# Mutations in a minibinder against an archaeal NAD(+) synthetase

The binder covered a largely helical surface of the NH(3)-dependent NAD(+) synthetase from Candidatus Bathyarchaeota archaeon, where hydrophobic patches lay among charged side chains. All structures and binding effects here were computed predictions, plausible but unmeasured.

Target sequence: MRLKEDLLKLENPFETIECIEHFLRDYVKKTSVEGLVLGMSGGLDSSVAAALCSRAFRDPSKVLGLCMPEGETYNEKNIRDAERVADMFGLEFRIIDVTPMVQVFCKSLNIEKVSKVVQGNLKTRVRAVTLYWYSNSLNRLVVGTTDKSELMLG

Starting binder, 63 residues: MSALERILERYERHLGAPPEEMRRVRVESRRDLIDAMREKFGPAALEDDFPGASDPAARGSFS

Binder helix 1 lay against target Asp81, Arg84 and Met88, while helix 2 reached from target Phe89 to Leu44 and Pro13. Each design mutated the running best, and its mutations were discarded unless stated otherwise. Residues belong to the binder unless assigned to the target.

## Design 1: alanine 36 to valine, arginine 59 to isoleucine

In short, this pair likely worsened binding. Val36 kept alanine's contact with target Leu44, and Ile59 met target Phe23 and Leu24, where arginine had lacked a steady partner. The new packing came with a different binding pose, however.

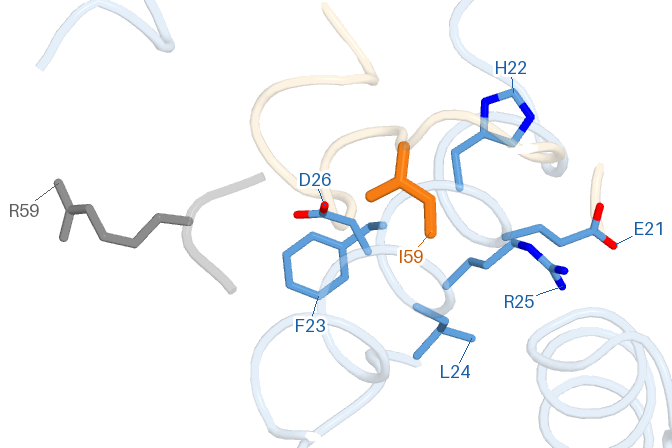
Arginine 59 to isoleucine near target Phe23 and Leu24, with the old side chain gray, the new orange and target residues blue. These views use one predicted model apiece and draw its polar contacts as dashes; some don't hold up in repeat predictions, and the text doesn't count them.

## Design 2: tyrosine 11 to valine, alanine 57 to serine

These mutations were predicted to render the binder far less potent. Tyr11 had rested on target Met88, whereas Ala57 had only grazed the target. The variant could not be placed reliably, perhaps because valine lacked the ring's reach.

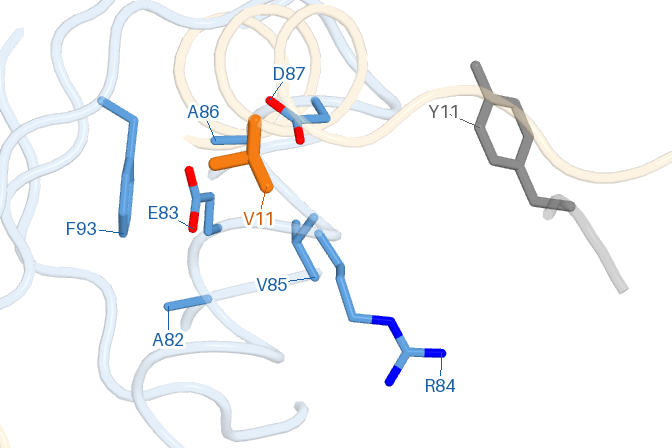
Tyrosine 11 to valine, overlaid on the earlier pose near target Arg84 and Asp87.

## Design 3: leucine 4 to threonine, glycine 60 to arginine

Computationally, the binder carrying Thr4 and Arg60 bound far less favorably than the running best. Leu4 had covered target Gly43, and Gly60 had brushed target Thr146. No dependable pose emerged, possibly through lost hydrophobic packing or arginine's bulk.

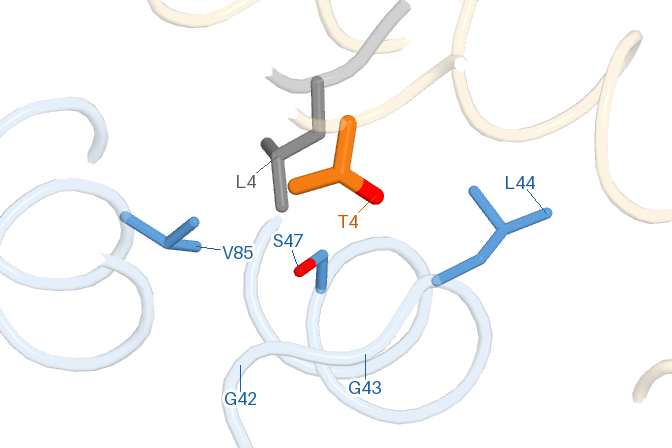
Leucine 4 to threonine beside target Gly43 and Leu44.

## Design 4: arginine 26 to tryptophan, arginine 59 to serine

This pair made for a far worse predicted binder, of uncertain placement. Unlike the unengaged Arg59, Arg26 had lain against target Phe89 and hydrogen-bonded to the backbone of target Met88, an arrangement that a rigid indole might not reproduce.

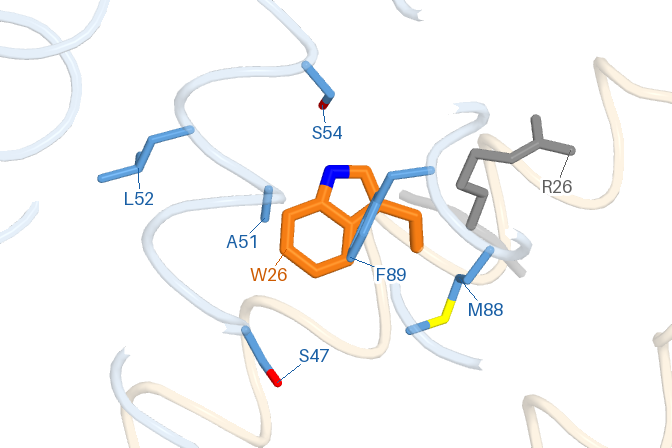
Arginine 26 to tryptophan, overlaid on the earlier pose near target Met88 and Phe89.

## Design 5: tyrosine 11 to alanine, aspartate 48 to glutamate

The likely result was much worse binding, with no trustworthy pose. Asp48 had lacked a steady partner, so removing the Tyr11 ring from target Met88 seemed the more probable cause.

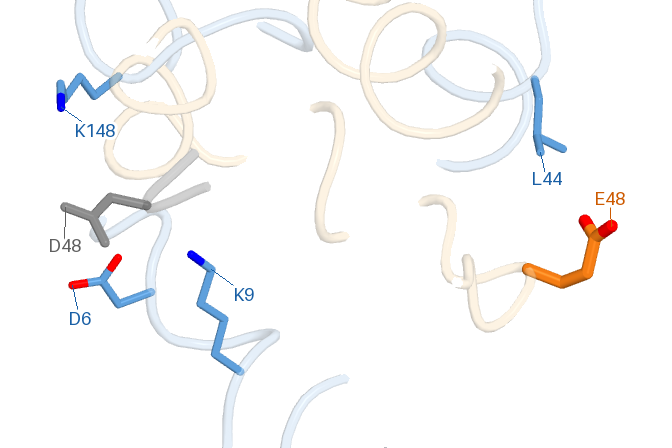
Aspartate 48 to glutamate, overlaid on the earlier pose near target Lys9 and Lys148.

## Design 6: leucine 8 to alanine, glutamate 12 to serine

These truncations were expected to leave the binder far less potent. Leu8 had nestled among target Asp81, Arg84, Val85 and Met88, while Glu12 formed a salt bridge with that arginine. The shorter residues presumably supplied neither interaction, although the pose was unresolved.

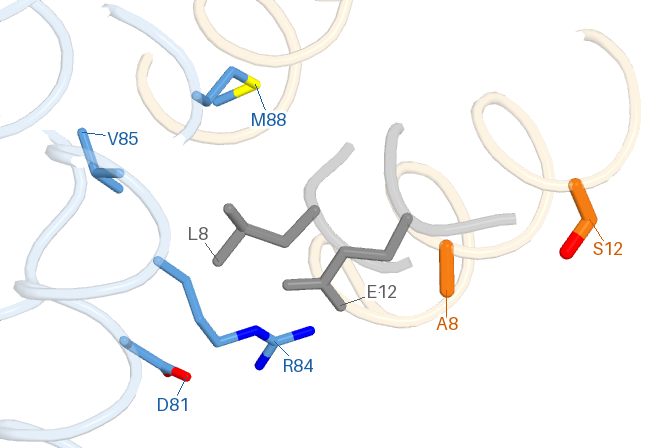
Leucine 8 to alanine and glutamate 12 to serine, overlaid on the earlier pose near target Arg84 and Val85.

## Design 7: arginine 26 to phenylalanine, serine 63 to threonine

As modelled, this variant bound much less favorably and found no convincing position. Ser63 had merely skimmed target Thr145. Phenylalanine's side chain cannot donate Arg26's hydrogen bond to target Met88, again suggesting that an aromatic ring was an inadequate substitute.

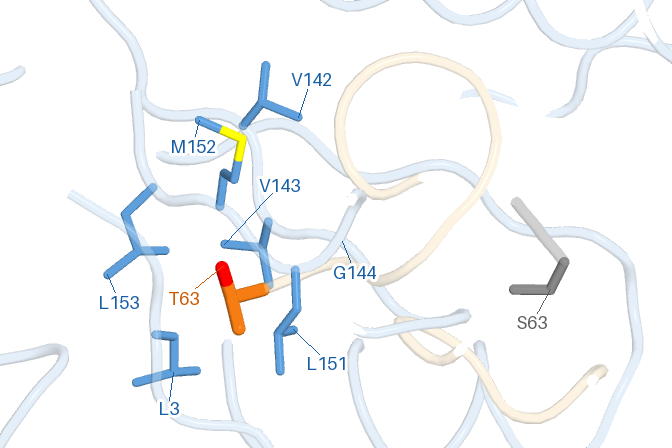
Serine 63 to threonine, overlaid on the earlier pose near target Val143 and Gly144.

## Design 8: glycine 52 to asparagine, serine 61 to leucine

Together these made for a better predicted binder, which became the running best. Ser61 had lightly touched target Thr146, but neither Gly52 nor the new residues held a steady contact. The pose shifted, and the contacts did not explain the gain.

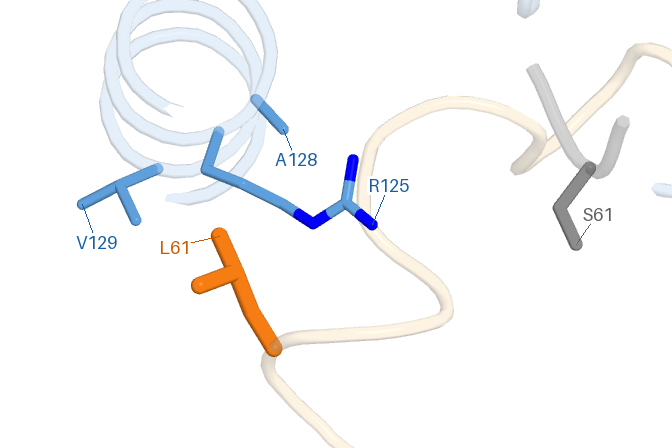
Serine 61 to leucine near target Arg125, Ala128 and Val129.

## Design 9: tyrosine 11 to isoleucine, phenylalanine 50 to leucine

In brief, predicted binding was far worse, and the pose indeterminate. Phe50 had no consistent partner at this stage. Losing the tyrosine against target Met88 was again the likelier explanation, even with a sizeable hydrophobic replacement.

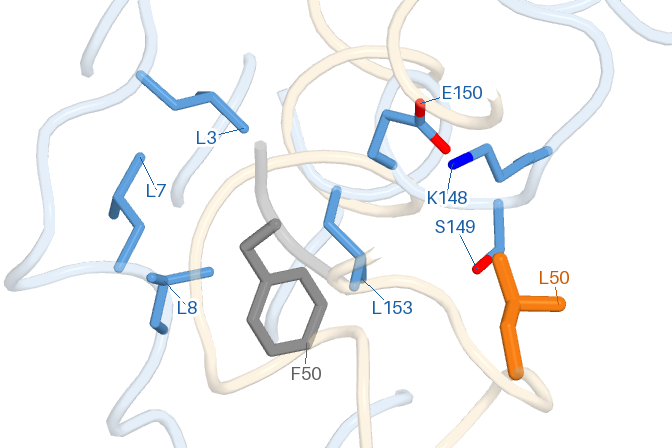
Phenylalanine 50 to leucine, overlaid on the earlier pose near target Leu7 and Leu153.

## Design 10: leucine 33 to serine, aspartate 49 to arginine

This pair rendered the binder far less potent in the prediction, leaving its position unclear. Asp49 had been unengaged, whereas Leu33 had packed against target Ser47 and Phe89. A small polar serine probably could not fill that space.

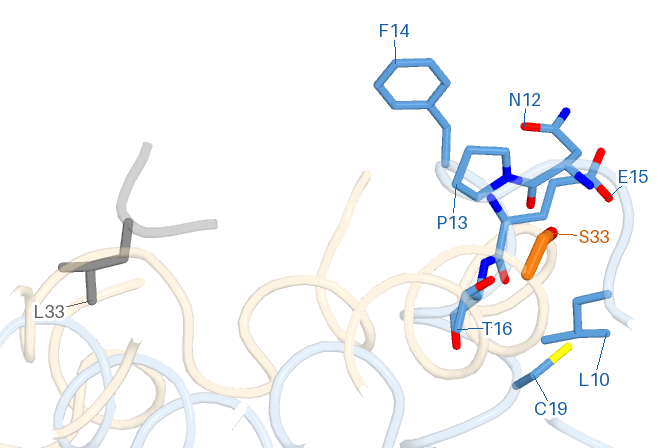
Leucine 33 to serine, overlaid on the earlier pose with target Pro13 and Phe14.

## Design 11: arginine 38 to leucine, glycine 60 to isoleucine

Computationally, this binder compared favorably with the running best, and both mutations were carried forward. Leu38 settled onto target Pro13, which arginine had only grazed. Unlike the unengaged glycine, Ile60 met target Ile20 and Val143 and formed a backbone-to-backbone hydrogen bond with target Gly144.

The pose shifted, bringing Ile34 and Asp35 onto target Phe14 and Leu46 onto target Thr16. Broader hydrophobic coverage plausibly helped, although neither mutation was tested alone.

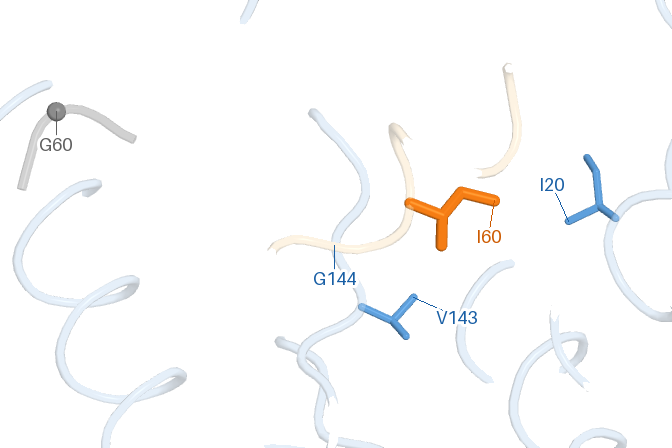
Glycine 60 to isoleucine beside target Ile20, Val143 and Gly144.

## Design 12: isoleucine 34 to tryptophan, arginine 59 to glutamate

Against the target, these produced a far worse modelled binder. Ile34 had contacted target Phe14 and Ile17; Trp34 kept the latter and reached target Ala51, Leu52 and Arg55 in a different pose, perhaps forced by its bulk. Glu59 lost arginine's marginal contact with target Gly144.

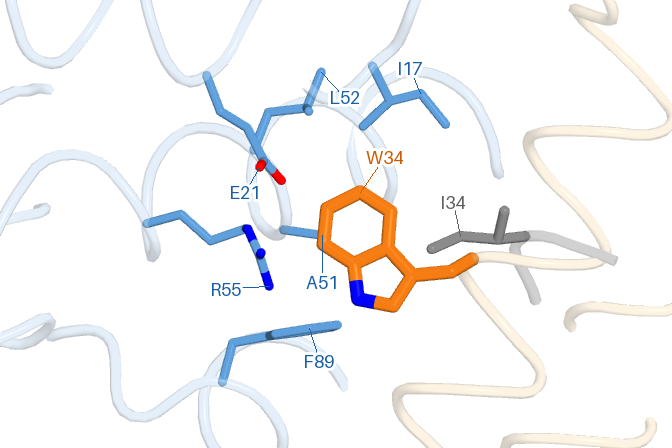
Isoleucine 34 to tryptophan among target Ile17, Ala51, Leu52 and Arg55.

## Design 13: leucine 33 to alanine, isoleucine 60 to leucine

The prediction here was much worse binding. Ala33 gave up target Ser47 and Phe89, scarcely reaching target Leu44 and Val48, while Leu60 lost isoleucine's packing and hydrogen bond. In the shifted pose, new helix 1 contacts with target Val85 and Met88 apparently could not compensate.

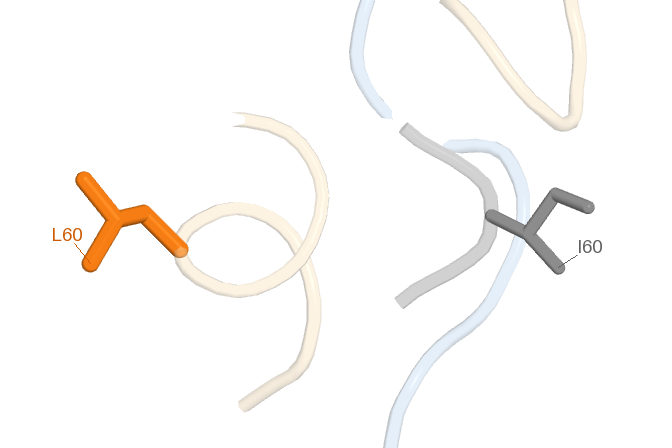
Isoleucine 60 to leucine, with no target residue close enough to draw.

## Design 14: glutamate 5 to tyrosine, glutamate 9 to tryptophan

These aromatics were predicted to make the binder far less potent, with no reliable pose. Glu5 had paired with target Lys77, despite repulsive target Asp81 nearby, and Glu9 had brushed target Arg84. Removing acids opposite these basic residues may have cost electrostatic attraction.

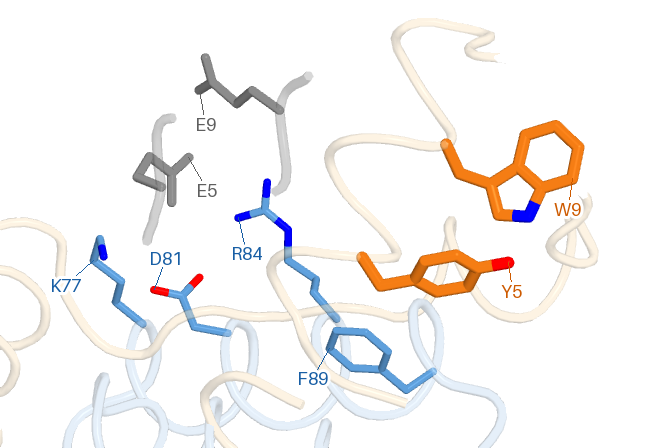
Glutamate 5 to tyrosine and glutamate 9 to tryptophan, overlaid on the earlier pose near target Lys77 and Arg84.

## Design 15: glutamate 12 to aspartate, phenylalanine 41 to glutamine

In the computed complex, this variant bound less favorably. Asp12 preserved the salt bridge to target Arg84, and Gln41 replaced packing against target Asp45 with a hydrogen bond. The shorter acid may have contributed to a shift that separated Leu8 from target Val85 and Arg26 from target Phe89, although Tyr11 gained a hydrogen bond to target Asp87.

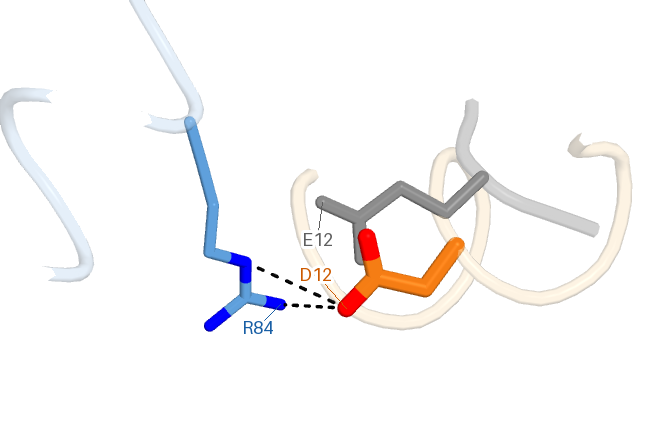
Glutamate 12 to aspartate beside target Arg84.

## Design 16: arginine 26 to methionine, isoleucine 60 to histidine

This combination gave a far worse predicted binder that could not be positioned with confidence. Methionine lacked arginine's hydrogen-bond donors for target Met88, and polar histidine may have suited target Ile20 and Val143 less well than isoleucine.

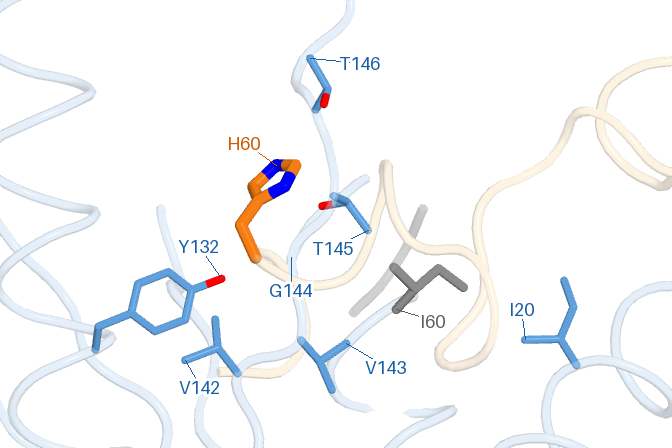
Isoleucine 60 to histidine, overlaid on the earlier pose near target Ile20 and Val143.

## Design 17: alanine 36 to serine, leucine 38 to glutamine

Put briefly, binding was expected to be far worse. Ser36 and Gln38 still touched target Leu44 and Pro13, respectively, but burying polar groups against these nonpolar residues was probably costly. Ile34 also lost target Phe14, while Leu8 gained target Met88 and Phe50 gained target Leu52.

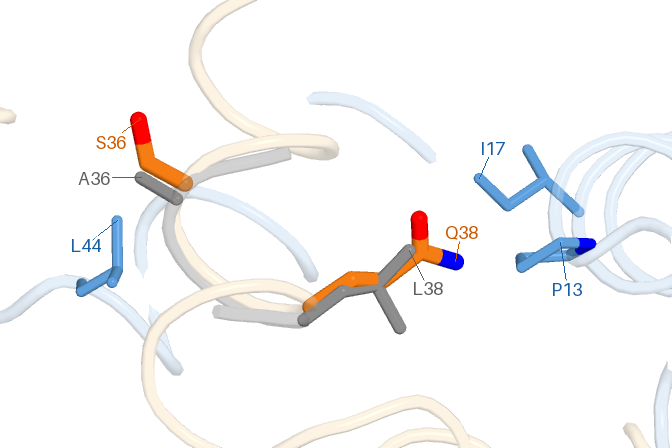
Leucine 38 to glutamine and alanine 36 to serine near target Pro13, Ile17 and Leu44.

## Design 18: phenylalanine 41 to lysine, aspartate 49 to leucine

These mutations were predicted to render the binder more potent, and both were kept. Lys41 retained phenylalanine's packing against target Asp45 and added a salt bridge. Leu49 lay on target Val48, whereas aspartate had only skimmed target Lys148.

As the pose shifted, Phe50 engaged target Leu24, Leu52 and Val143. Together these gains apparently outweighed losing Ile60's hydrogen bond and the contacts Leu61 had by then made with target Tyr27 and Val143.

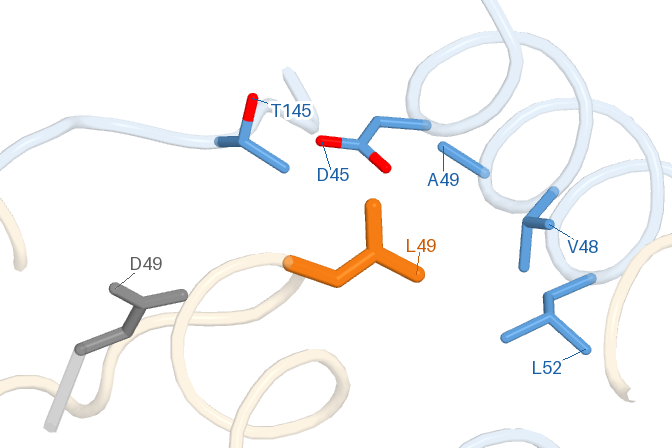
Aspartate 49 to leucine near target Asp45, Val48 and Leu52.

## Design 19: leucine 4 to alanine, aspartate 55 to threonine

Computationally, this binder compared unfavorably with the running best. Position 4 moved from target Gly43 to Leu44, while position 55 remained unengaged. The smaller alanine may have let helix 1 slide: Glu5 and Leu8 lost their hold on target Arg84, although Leu15 now reached it.

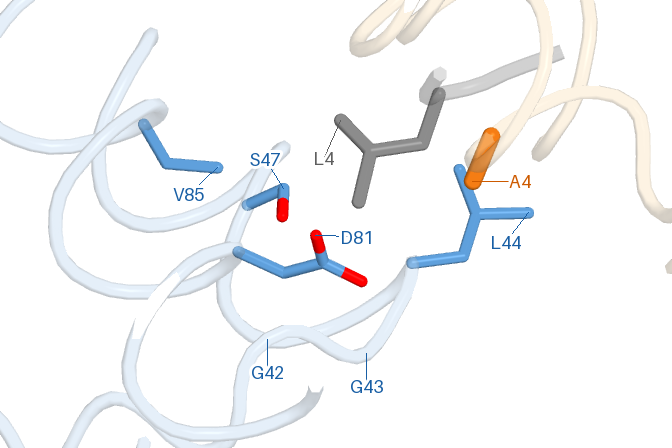
Leucine 4 to alanine beside target Gly43 and Leu44.

## The final binder and the target's preferences

Design 18 was the overall best, with far better predicted binding than the start. It combined the mutations of designs 8, 11 and 18, carrying Leu38, Lys41, Leu49, Asn52, Ile60 and Leu61.

Final sequence: MSALERILERYERHLGAPPEEMRRVRVESRRDLIDAMLEKKGPAALEDLFPNASDPAARILFS

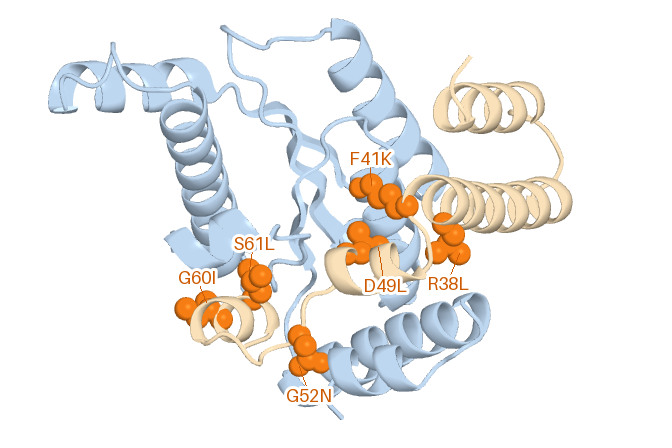
The final complex, with the target pale blue, the binder pale orange and mutated side chains as orange spheres.

Because mutations came in pairs, individual preferences remained inferences. On helix 1, the predictions favored leucines at 4 and 8, tyrosine at 11 against target Met88, and glutamates at 5 and 12 facing target Lys77 and Arg84. On helix 2, they favored Arg26 for the backbone of target Met88, Lys41 opposite target Asp45, and nonpolar Leu33, Ile34, Ala36 and Leu38 against target Phe89, Ile17, Leu44 and Pro13, respectively. Hydrophobic Leu49 and Phe50 suited the patch around target Val48 and Leu52.

The predictions disfavored shrinking Tyr11 or the leucines at 4, 8 and 33, replacing Arg26 with hydrophobic residues, placing aromatics at 5 and 9 or tryptophan at 34, and making positions 36 and 38 polar.